Scientist: The target is a DUF3081 domain-containing protein from Alteromonadales.

Target sequence: MKNQLDVSGLLAAFNKISQYGQRTESGYKLDGIEASSDFDGYTVYLSDGVSQLTVFFHNKYQLDTPDNAASERLLNKLTYIQTHEY

Starting antibody Fv: VH: QVQLVQSGAEVAKPGTSVKLSCKASGYTLDLSSSQWVKQRPGQGLEWIGTIKLWKGKKGYAQKFQGKATLTADKSSKTVYMHLSSLASEDSAVYYCARWEYFDGELYIYWGQGTSVTVSS VL: DIVMTQSHLSMSTSLGDPVSITCKASQDVSDRLAWYQQKPGQSPRRLIYSNTERDIGVPDRFTGSGAGTDFTFTISSVQAEDLAVYYCQQSSRRQLTFGGGTKLEIK

The predicted pose of the binder on its target:
Amino acid sequence: MKNQLDVSGLLAAFNKISQYGQRTESGYKLDGIEASSDFDGYTVYLSDGVSQLTVFFHNKYQLDTPDNAASERLLNKLTYIQTHEY
Amino acid sequence: QVQLVQSGAEVAKPGTSVKLSCKASGYTLDLSSSQWVKQRPGQGLEWIGTIKLWKGKKGYAQKFQGKATLTADKSSKTVYMHLSSLASEDSAVYYCARWEYFDGELYIYWGQGTSVTVSS
Amino acid sequence: DIVMTQSHLSMSTSLGDPVSITCKASQDVSDRLAWYQQKPGQSPRRLIYSNTERDIGVPDRFTGSGAGTDFTFTISSVQAEDLAVYYCQQSSRRQLTFGGGTKLEIK
Repeated sequence: MKNQLDVSGLLAAFNKISQYGQRTESGYKLDGIEASSDFDGYTVYLSDGVSQLTVFFHNKYQLDTPDNAASERLLNKLTYIQTHEY
Repeated sequence: QVQLVQSGAEVAKPGTSVKLSCKASGYTLDLSSSQWVKQRPGQGLEWIGTIKLWKGKKGYAQKFQGKATLTADKSSKTVYMHLSSLASEDSAVYYCARWEYFDGELYIYWGQGTSVTVSS
Repeated sequence: DIVMTQSHLSMSTSLGDPVSITCKASQDVSDRLAWYQQKPGQSPRRLIYSNTERDIGVPDRFTGSGAGTDFTFTISSVQAEDLAVYYCQQSSRRQLTFGGGTKLEIK
């Protein structure tokens, strides 16, 4: 059973990437993580190009990743972004 | 905290056009999206279209393609809707709404509505 | 466009009684379904999103259920302030279409 992620913290990282990141074709990128959202705004995406978190509000998410090492790299970078001052 | 202020009421003649505005104040993000909704007197809500503020990606209800055009001015935090070839059925209140991401939550803010009256 | 149908234009109920409002989609919209309340003279207010999630500050008496194409909005114990028109809205496939609305009247 996977550990439950803190969705509020993931959305905080999303906000930092959106505020301080560089524009891309689909969103913003900061420190190797791209943030984007769907058309209606109810779903946001966080990806390092290898793994992707799809985030729904109220503690719902989906993690698409090839293996545990890849997922740890994505999650560790998101934690770094959450706490880093830009 | 976002407030949406829509432009004032419009009275227009058939065959002309109007441009409505919806200005946001407070915290906003480029990834936000804004929808426009029509409501004729005594009628239900109709979705007109949505515009994402970044790069201006847009989608319209089929009924409003060619009738409504959405644009955005990021620097002024304003979304515009242009209505063309006005007819009596375009008389309605038009609302704008905007999604914003704040403090880990998704919020939706609504403007106060703009009344458009098309009369000969 | 995806068509959303609310089969009842109006419904009457008594204070304290439950009421359920239904909404049917012309195609599968998954759980991308919201419920809006509009009181007379006011802008719409979202109550439910993602089918079952209450928006911030929405009382527990408001719930959403269903899946795919058949959705139900329920008020478990109707209060006087619930006099309004209720709309479903789907948000799949770059469309944000509303149902026709159901007016709740209180006897």

Every binding outcome here is computed from predicted structures, and neither structures nor outcomes are measured.

The first candidate is L:Y49F, in the framework, with H: and L: marking the sequentially numbered heavy and light chains and target residues unprefixed. How does it fare?

Colleague: Predicted binding is improved, making it the best design so far. The tyrosine lies against Y42, F57 and H58 and hydrogen-bonds to H58, whereas phenylalanine keeps only Y42. Those losses don't explain the gain, though H:L29 and H:L31 add contacts elsewhere.

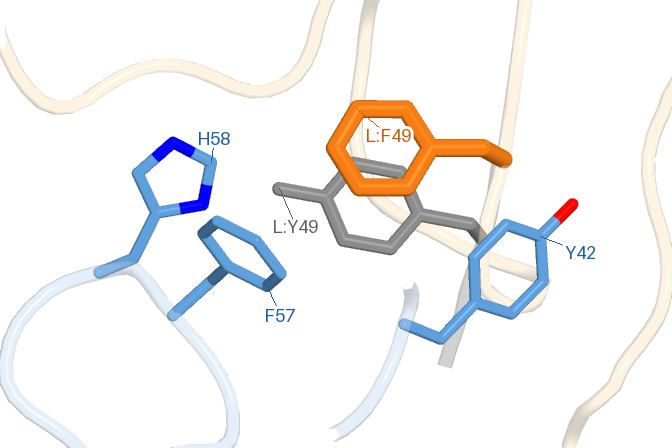
L:Y49F beside Y42, F57 and H58, with the old side chain gray, the new one orange and target residues blue. Each close-up shows one of several predicted models, with close polar atoms joined by dashes; the text follows the consensus of the predictions, so the two can differ.

Scientist: What about adding H:K55I/L:S91L?

Colleague: That comes out behind in the prediction. H:K55 gives up its salt bridge to E25, and leucine at L:91 still touches D40 but cannot hydrogen-bond to it. Both replacements take a polar partner from an acidic residue, so either could be responsible.

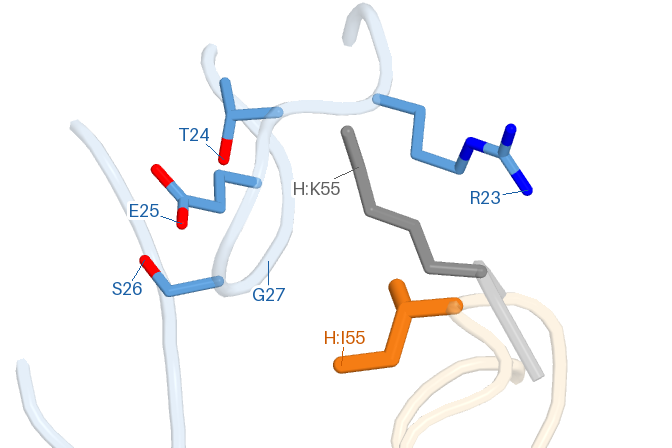
H:K55I beside the target loop from R23 to G27.

Scientist: And H:G104D/H:E105Y, in CDR-H3?

Colleague: The modelled interaction gets weaker. Aspartate hydrogen-bonds to S8 and meets L11, both of which glycine only grazes, while H:105 stays peripheral. However, H:W54 loses S26 and Y28, and H:L29 loses N15, which may outweigh the local gain.

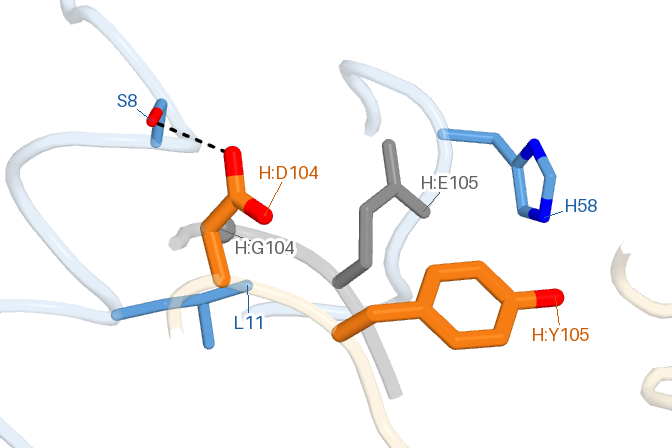
H:G104D/H:E105Y with S8, L11 and H58.

Scientist: What does L:S91T do in CDR-L3?

Colleague: It is predicted to bind worse. Serine hydrogen-bonds to D40, and threonine keeps a hydroxyl but adds a methyl group. Crowding is possible, but the complex cannot be placed reliably, so the new contacts are unknown.

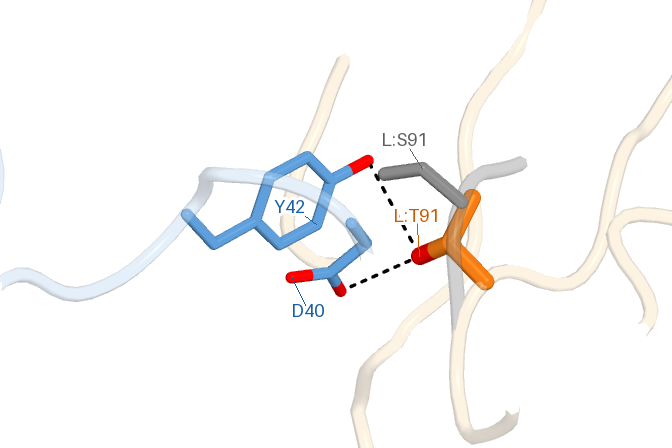
L:S91T near D40 and Y42.

Scientist: How about H:L31R/H:F102D?

Colleague: Predicted binding is reduced. H:L31, in CDR-H1, nestles among F14, S18, G27, Y28 and A35, while arginine merely brushes N15. A charge probably suits that largely nonpolar patch poorly. Neither residue at H:102 makes lasting target contact, but that replacement could matter indirectly.

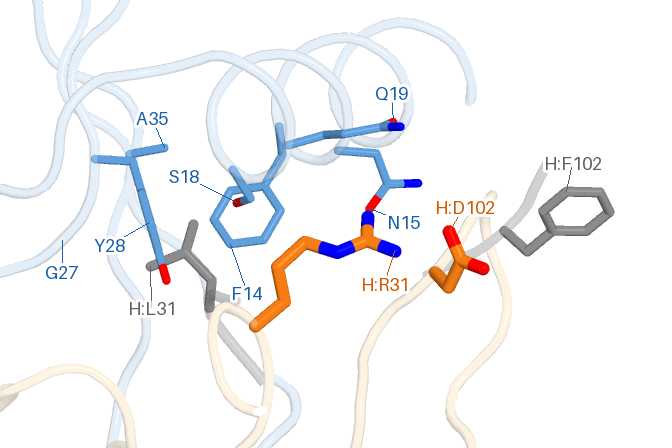
H:L31R/H:F102D with F14, N15, S18, Y28 and A35.

Scientist: Suppose we take H:W54Y/H:Y101L?

Colleague: The pair falls behind in the prediction. In CDR-H2, tryptophan spans E25 through Y28, but the smaller tyrosine reaches only Y28. In CDR-H3, leucine still finds nonpolar partners, including L11 and F57, but loses F14 and the hydrogen bond to the G41 backbone. Their effects can't be separated here.

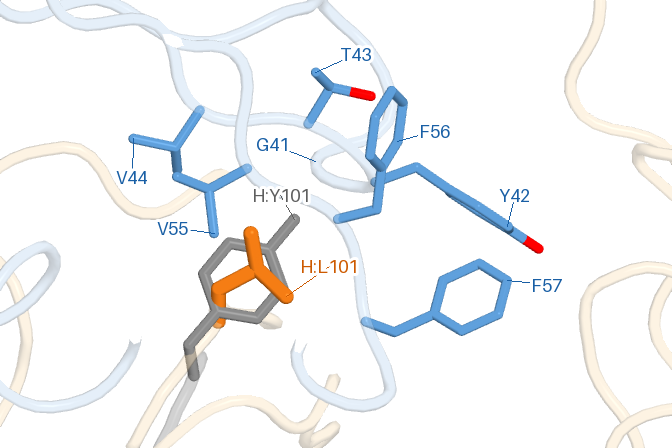
H:Y101L near G41, V44 and F57, with the old binder overlaid on the new pose.

Scientist: What happens with H:L31Y alone?

Colleague: It weakens the modelled interaction. Tyrosine rests against L11, F14 and N15, abandoning leucine's contacts with S18, G27, Y28 and A35 and its backbone hydrogen bond to S37. The ring may be too bulky for the space leucine fills.

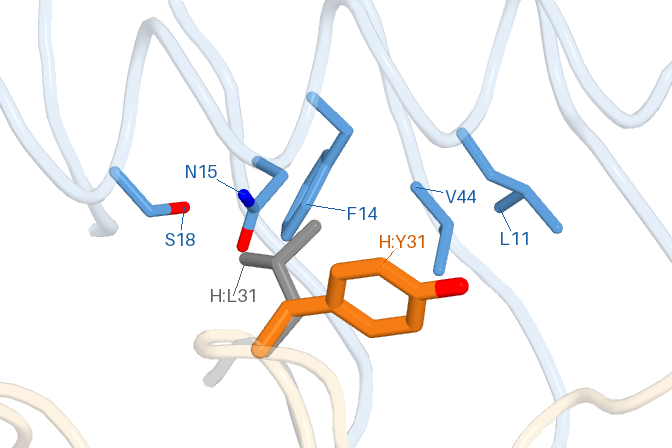
H:L31Y near L11, F14 and N15, with the old binder overlaid on the new pose.

Scientist: And L:F49P?

Colleague: This candidate is predicted to bind worse. It removes the ring that lies against Y42, and proline might also distort the framework backbone. No dependable arrangement of the complex emerges, so that remains conjecture.

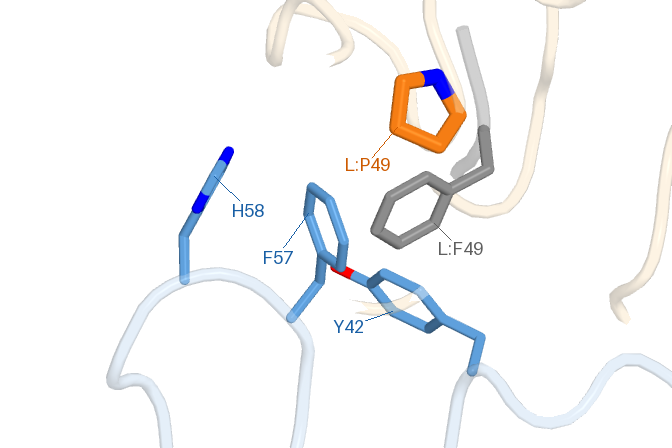
L:F49P with Y42, F57 and H58.

Scientist: Where does H:L29S/L:D55Q land?

Colleague: Ahead in the prediction, so both replacements carry forward. In CDR-H1, leucine's contacts with N15 and S18 give way to a serine hydrogen bond with S18, plausibly a better match for these polar helix residues. L:55 has no persistent target contact before or after, but losing its charge may contribute too.

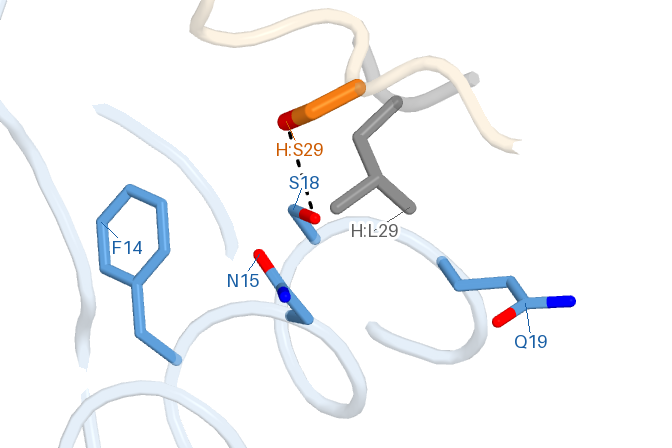
H:L29S beside F14, N15, S18 and Q19.

Scientist: On that background, what about H:L31Y/L:R32K?

Colleague: The modelled interaction gets far weaker. Tyrosine leaves leucine's patch and hydrogen-bonds to Q19, while H:S29, H:D30 and H:S33 lose hydrogen bonds. Lysine preserves the salt bridges from L:R32 to D38 and D40, though it loses Y42. H:L31Y was already unfavorable alone, but the lysine's share is unknown.

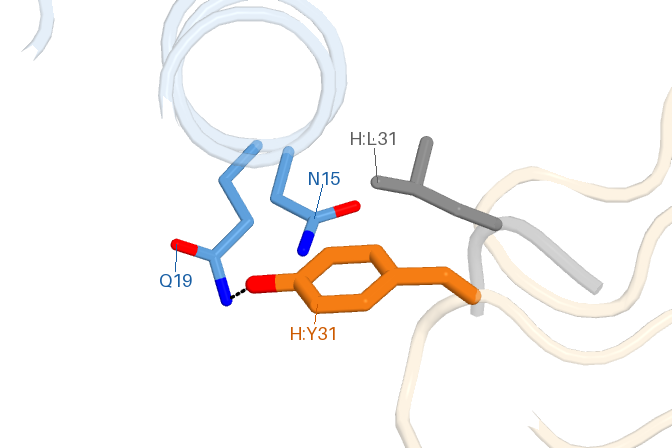
H:L31Y near N15 and Q19, with the old binder overlaid on the new pose.

Scientist: And combining H:L31R/H:K55I?

Colleague: Predicted binding is greatly reduced. Arginine touches L11 and F14 but loses the rest of leucine's patch, and isoleucine exchanges E25 for R23, G27 and Y28. The binder shifts, and H:S29 and H:D30 lose their hydrogen bonds, suggesting that the pair unseats CDR-H1.

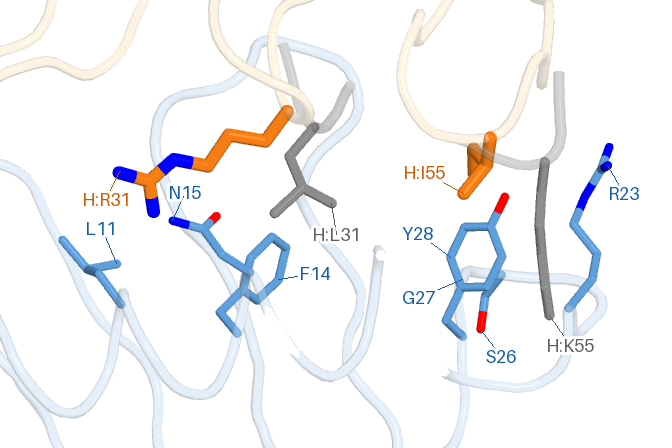
H:L31R/H:K55I near L11, F14, R23 and Y28, with the old binder overlaid on the new pose.

Scientist: How does H:W54K compare?

Colleague: It comes out behind in the prediction. Tryptophan covers the loop from R23 toward Y28 and hydrogen-bonds to the T24 and G27 backbones. Lysine loses that broad contact and brings a positive charge near R23, probably adding repulsion.

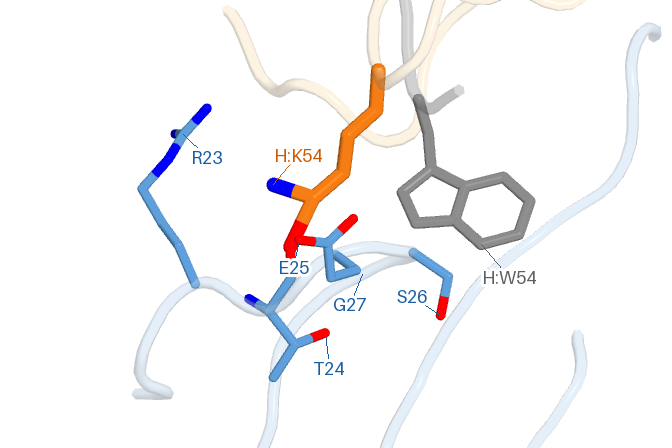
H:W54K beside R23 through G27, with the old binder overlaid on the new pose.

Scientist: What about H:Y101M?

Colleague: The modelled interaction weakens. Methionine retains L11, F14 and F57 but loses V44, G41 and the backbone hydrogen bond to N15. The bond between H:S29 and S18 also disappears. A flexible side chain may hold the binder less steadily against the helix.

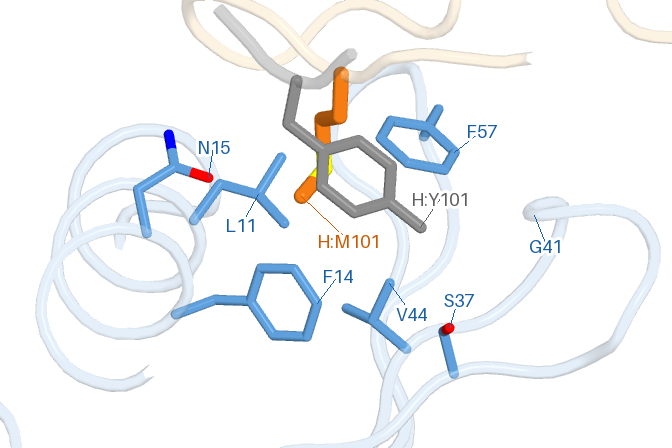
H:Y101M among L11, F14, N15, G41, V44 and F57.

Scientist: And H:Y101I?

Colleague: That is predicted to bind better and becomes the best design so far. Isoleucine touches the same L11, F14 and F57 as methionine, but the bonds to N15 and S18 survive, and L:F49 gains H58. Its stiffer, branched shape may fit better, and tyrosine's bond to G41 appears dispensable.

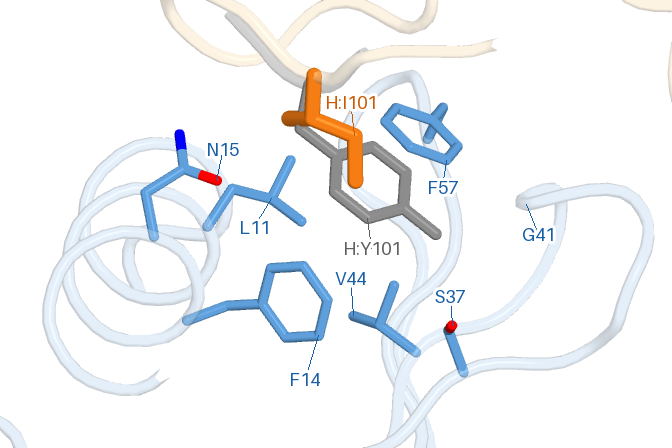
H:Y101I among L11, F14, N15, G41, V44 and F57.

Scientist: What does H:G104V do from there?

Colleague: It reduces predicted binding. Valine settles against S8, which glycine only skims, but H:S29 loses S18, H:L31 loses A35 and H:K74 loses its hydrogen bond to Y28. As with the aspartate candidate, a side chain here may disturb contacts farther away.

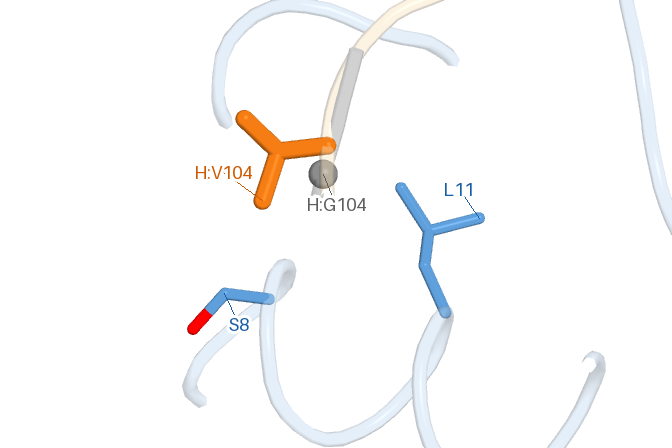
H:G104V next to S8 and L11.

Scientist: How about L:L33F/L:E53K?

Colleague: The prediction puts it far behind. L:33 hardly reaches Y42 either way. In CDR-L2, L:E53 hydrogen-bonds to H58 and forms a salt bridge with K60, whereas lysine just leans on F57. The charge reversal is a plausible cause, although it isn't isolated.

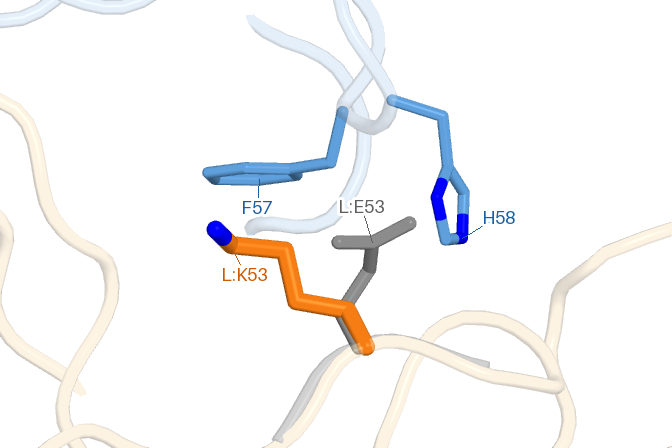
L:E53K near F57 and H58, with the old binder overlaid on the new pose.

Scientist: And L:S91I?

Colleague: It is predicted to bind much worse. Isoleucine contacts Y42 instead of hydrogen-bonding to D40, and L:R32 sits less closely against D38. Together with the threonine and leucine candidates, this suggests the position needs both small size and a hydroxyl.

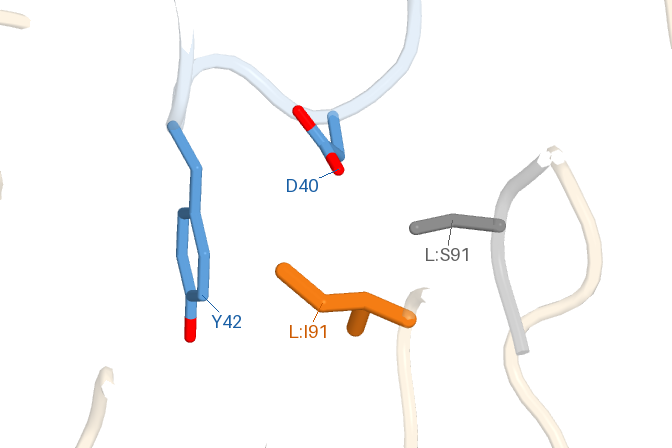
L:S91I beside D40 and Y42.

Scientist: What happens with L:A34Y, in CDR-L1?

Colleague: Predicted binding is sharply reduced. Alanine only grazes Y42, while tyrosine gains a hydrogen bond to D40. Yet H:W54 loses G27, H:K57 loses F39 and H:E105 loses its bond to H58, so accommodating the ring may disturb the heavy chain's fit.

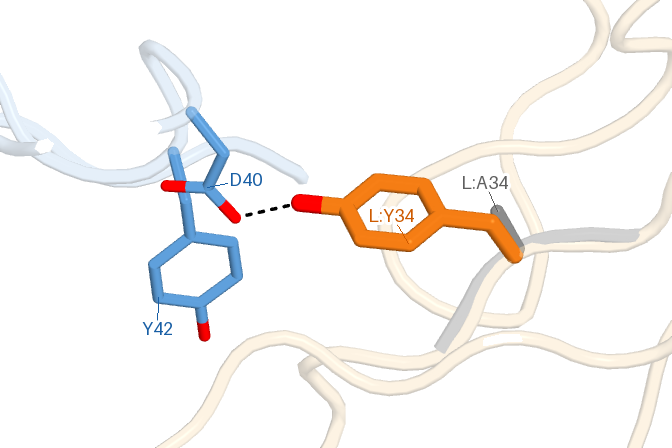
L:A34Y near D40 and Y42, with the old binder overlaid on the new pose.

Scientist: Which design is best overall?

Colleague: The one carrying H:L29S/H:Y101I/L:Y49F/L:D55Q. It is predicted to bind far better than the start, and its interface is modelled with confidence.

Its sequence: VH: QVQLVQSGAEVAKPGTSVKLSCKASGYTSDLSSSQWVKQRPGQGLEWIGTIKLWKGKKGYAQKFQGKATLTADKSSKTVYMHLSSLASEDSAVYYCARWEIFDGELYIYWGQGTSVTVSS VL: DIVMTQSHLSMSTSLGDPVSITCKASQDVSDRLAWYQQKPGQSPRRLIFSNTERQIGVPDRFTGSGAGTDFTFTISSVQAEDLAVYYCQQSSRRQLTFGGGTKLEIK

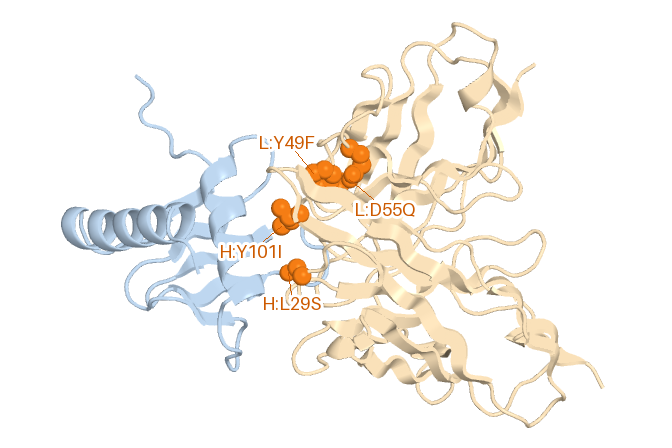
The whole final complex, with the target pale blue, the binder pale orange and side chains that differ from the start as orange spheres.

Scientist: So what does this target want from a binder?

Colleague: The predictions favor branched nonpolar side chains around F14: leucine at H:31, reaching Y28 and A35, and isoleucine at H:101, reaching L11 and F57. They favor aromatic surfaces too, with tryptophan at H:54 along R23 to Y28 and phenylalanine at L:49 against Y42, F57 and H58. F39 is surrounded by residues including H:T50, H:K52 and L:R94, which these candidates leave unchanged.

Among polar contacts, the favored design has serine at L:91 for D40 and at H:29 for S18. It also pairs opposite charges: L:R32 with D38 and D40, L:E53 with K60, and H:K55 with E25. Of these polar positions, only L:91 is varied alone.

The predictions argue against charge or a large ring at H:31, lysine at H:54, proline at L:49, methionine at H:101, and added bulk at L:91, L:34 or H:104. They tend not to reward a new local contact when established ones elsewhere are lost.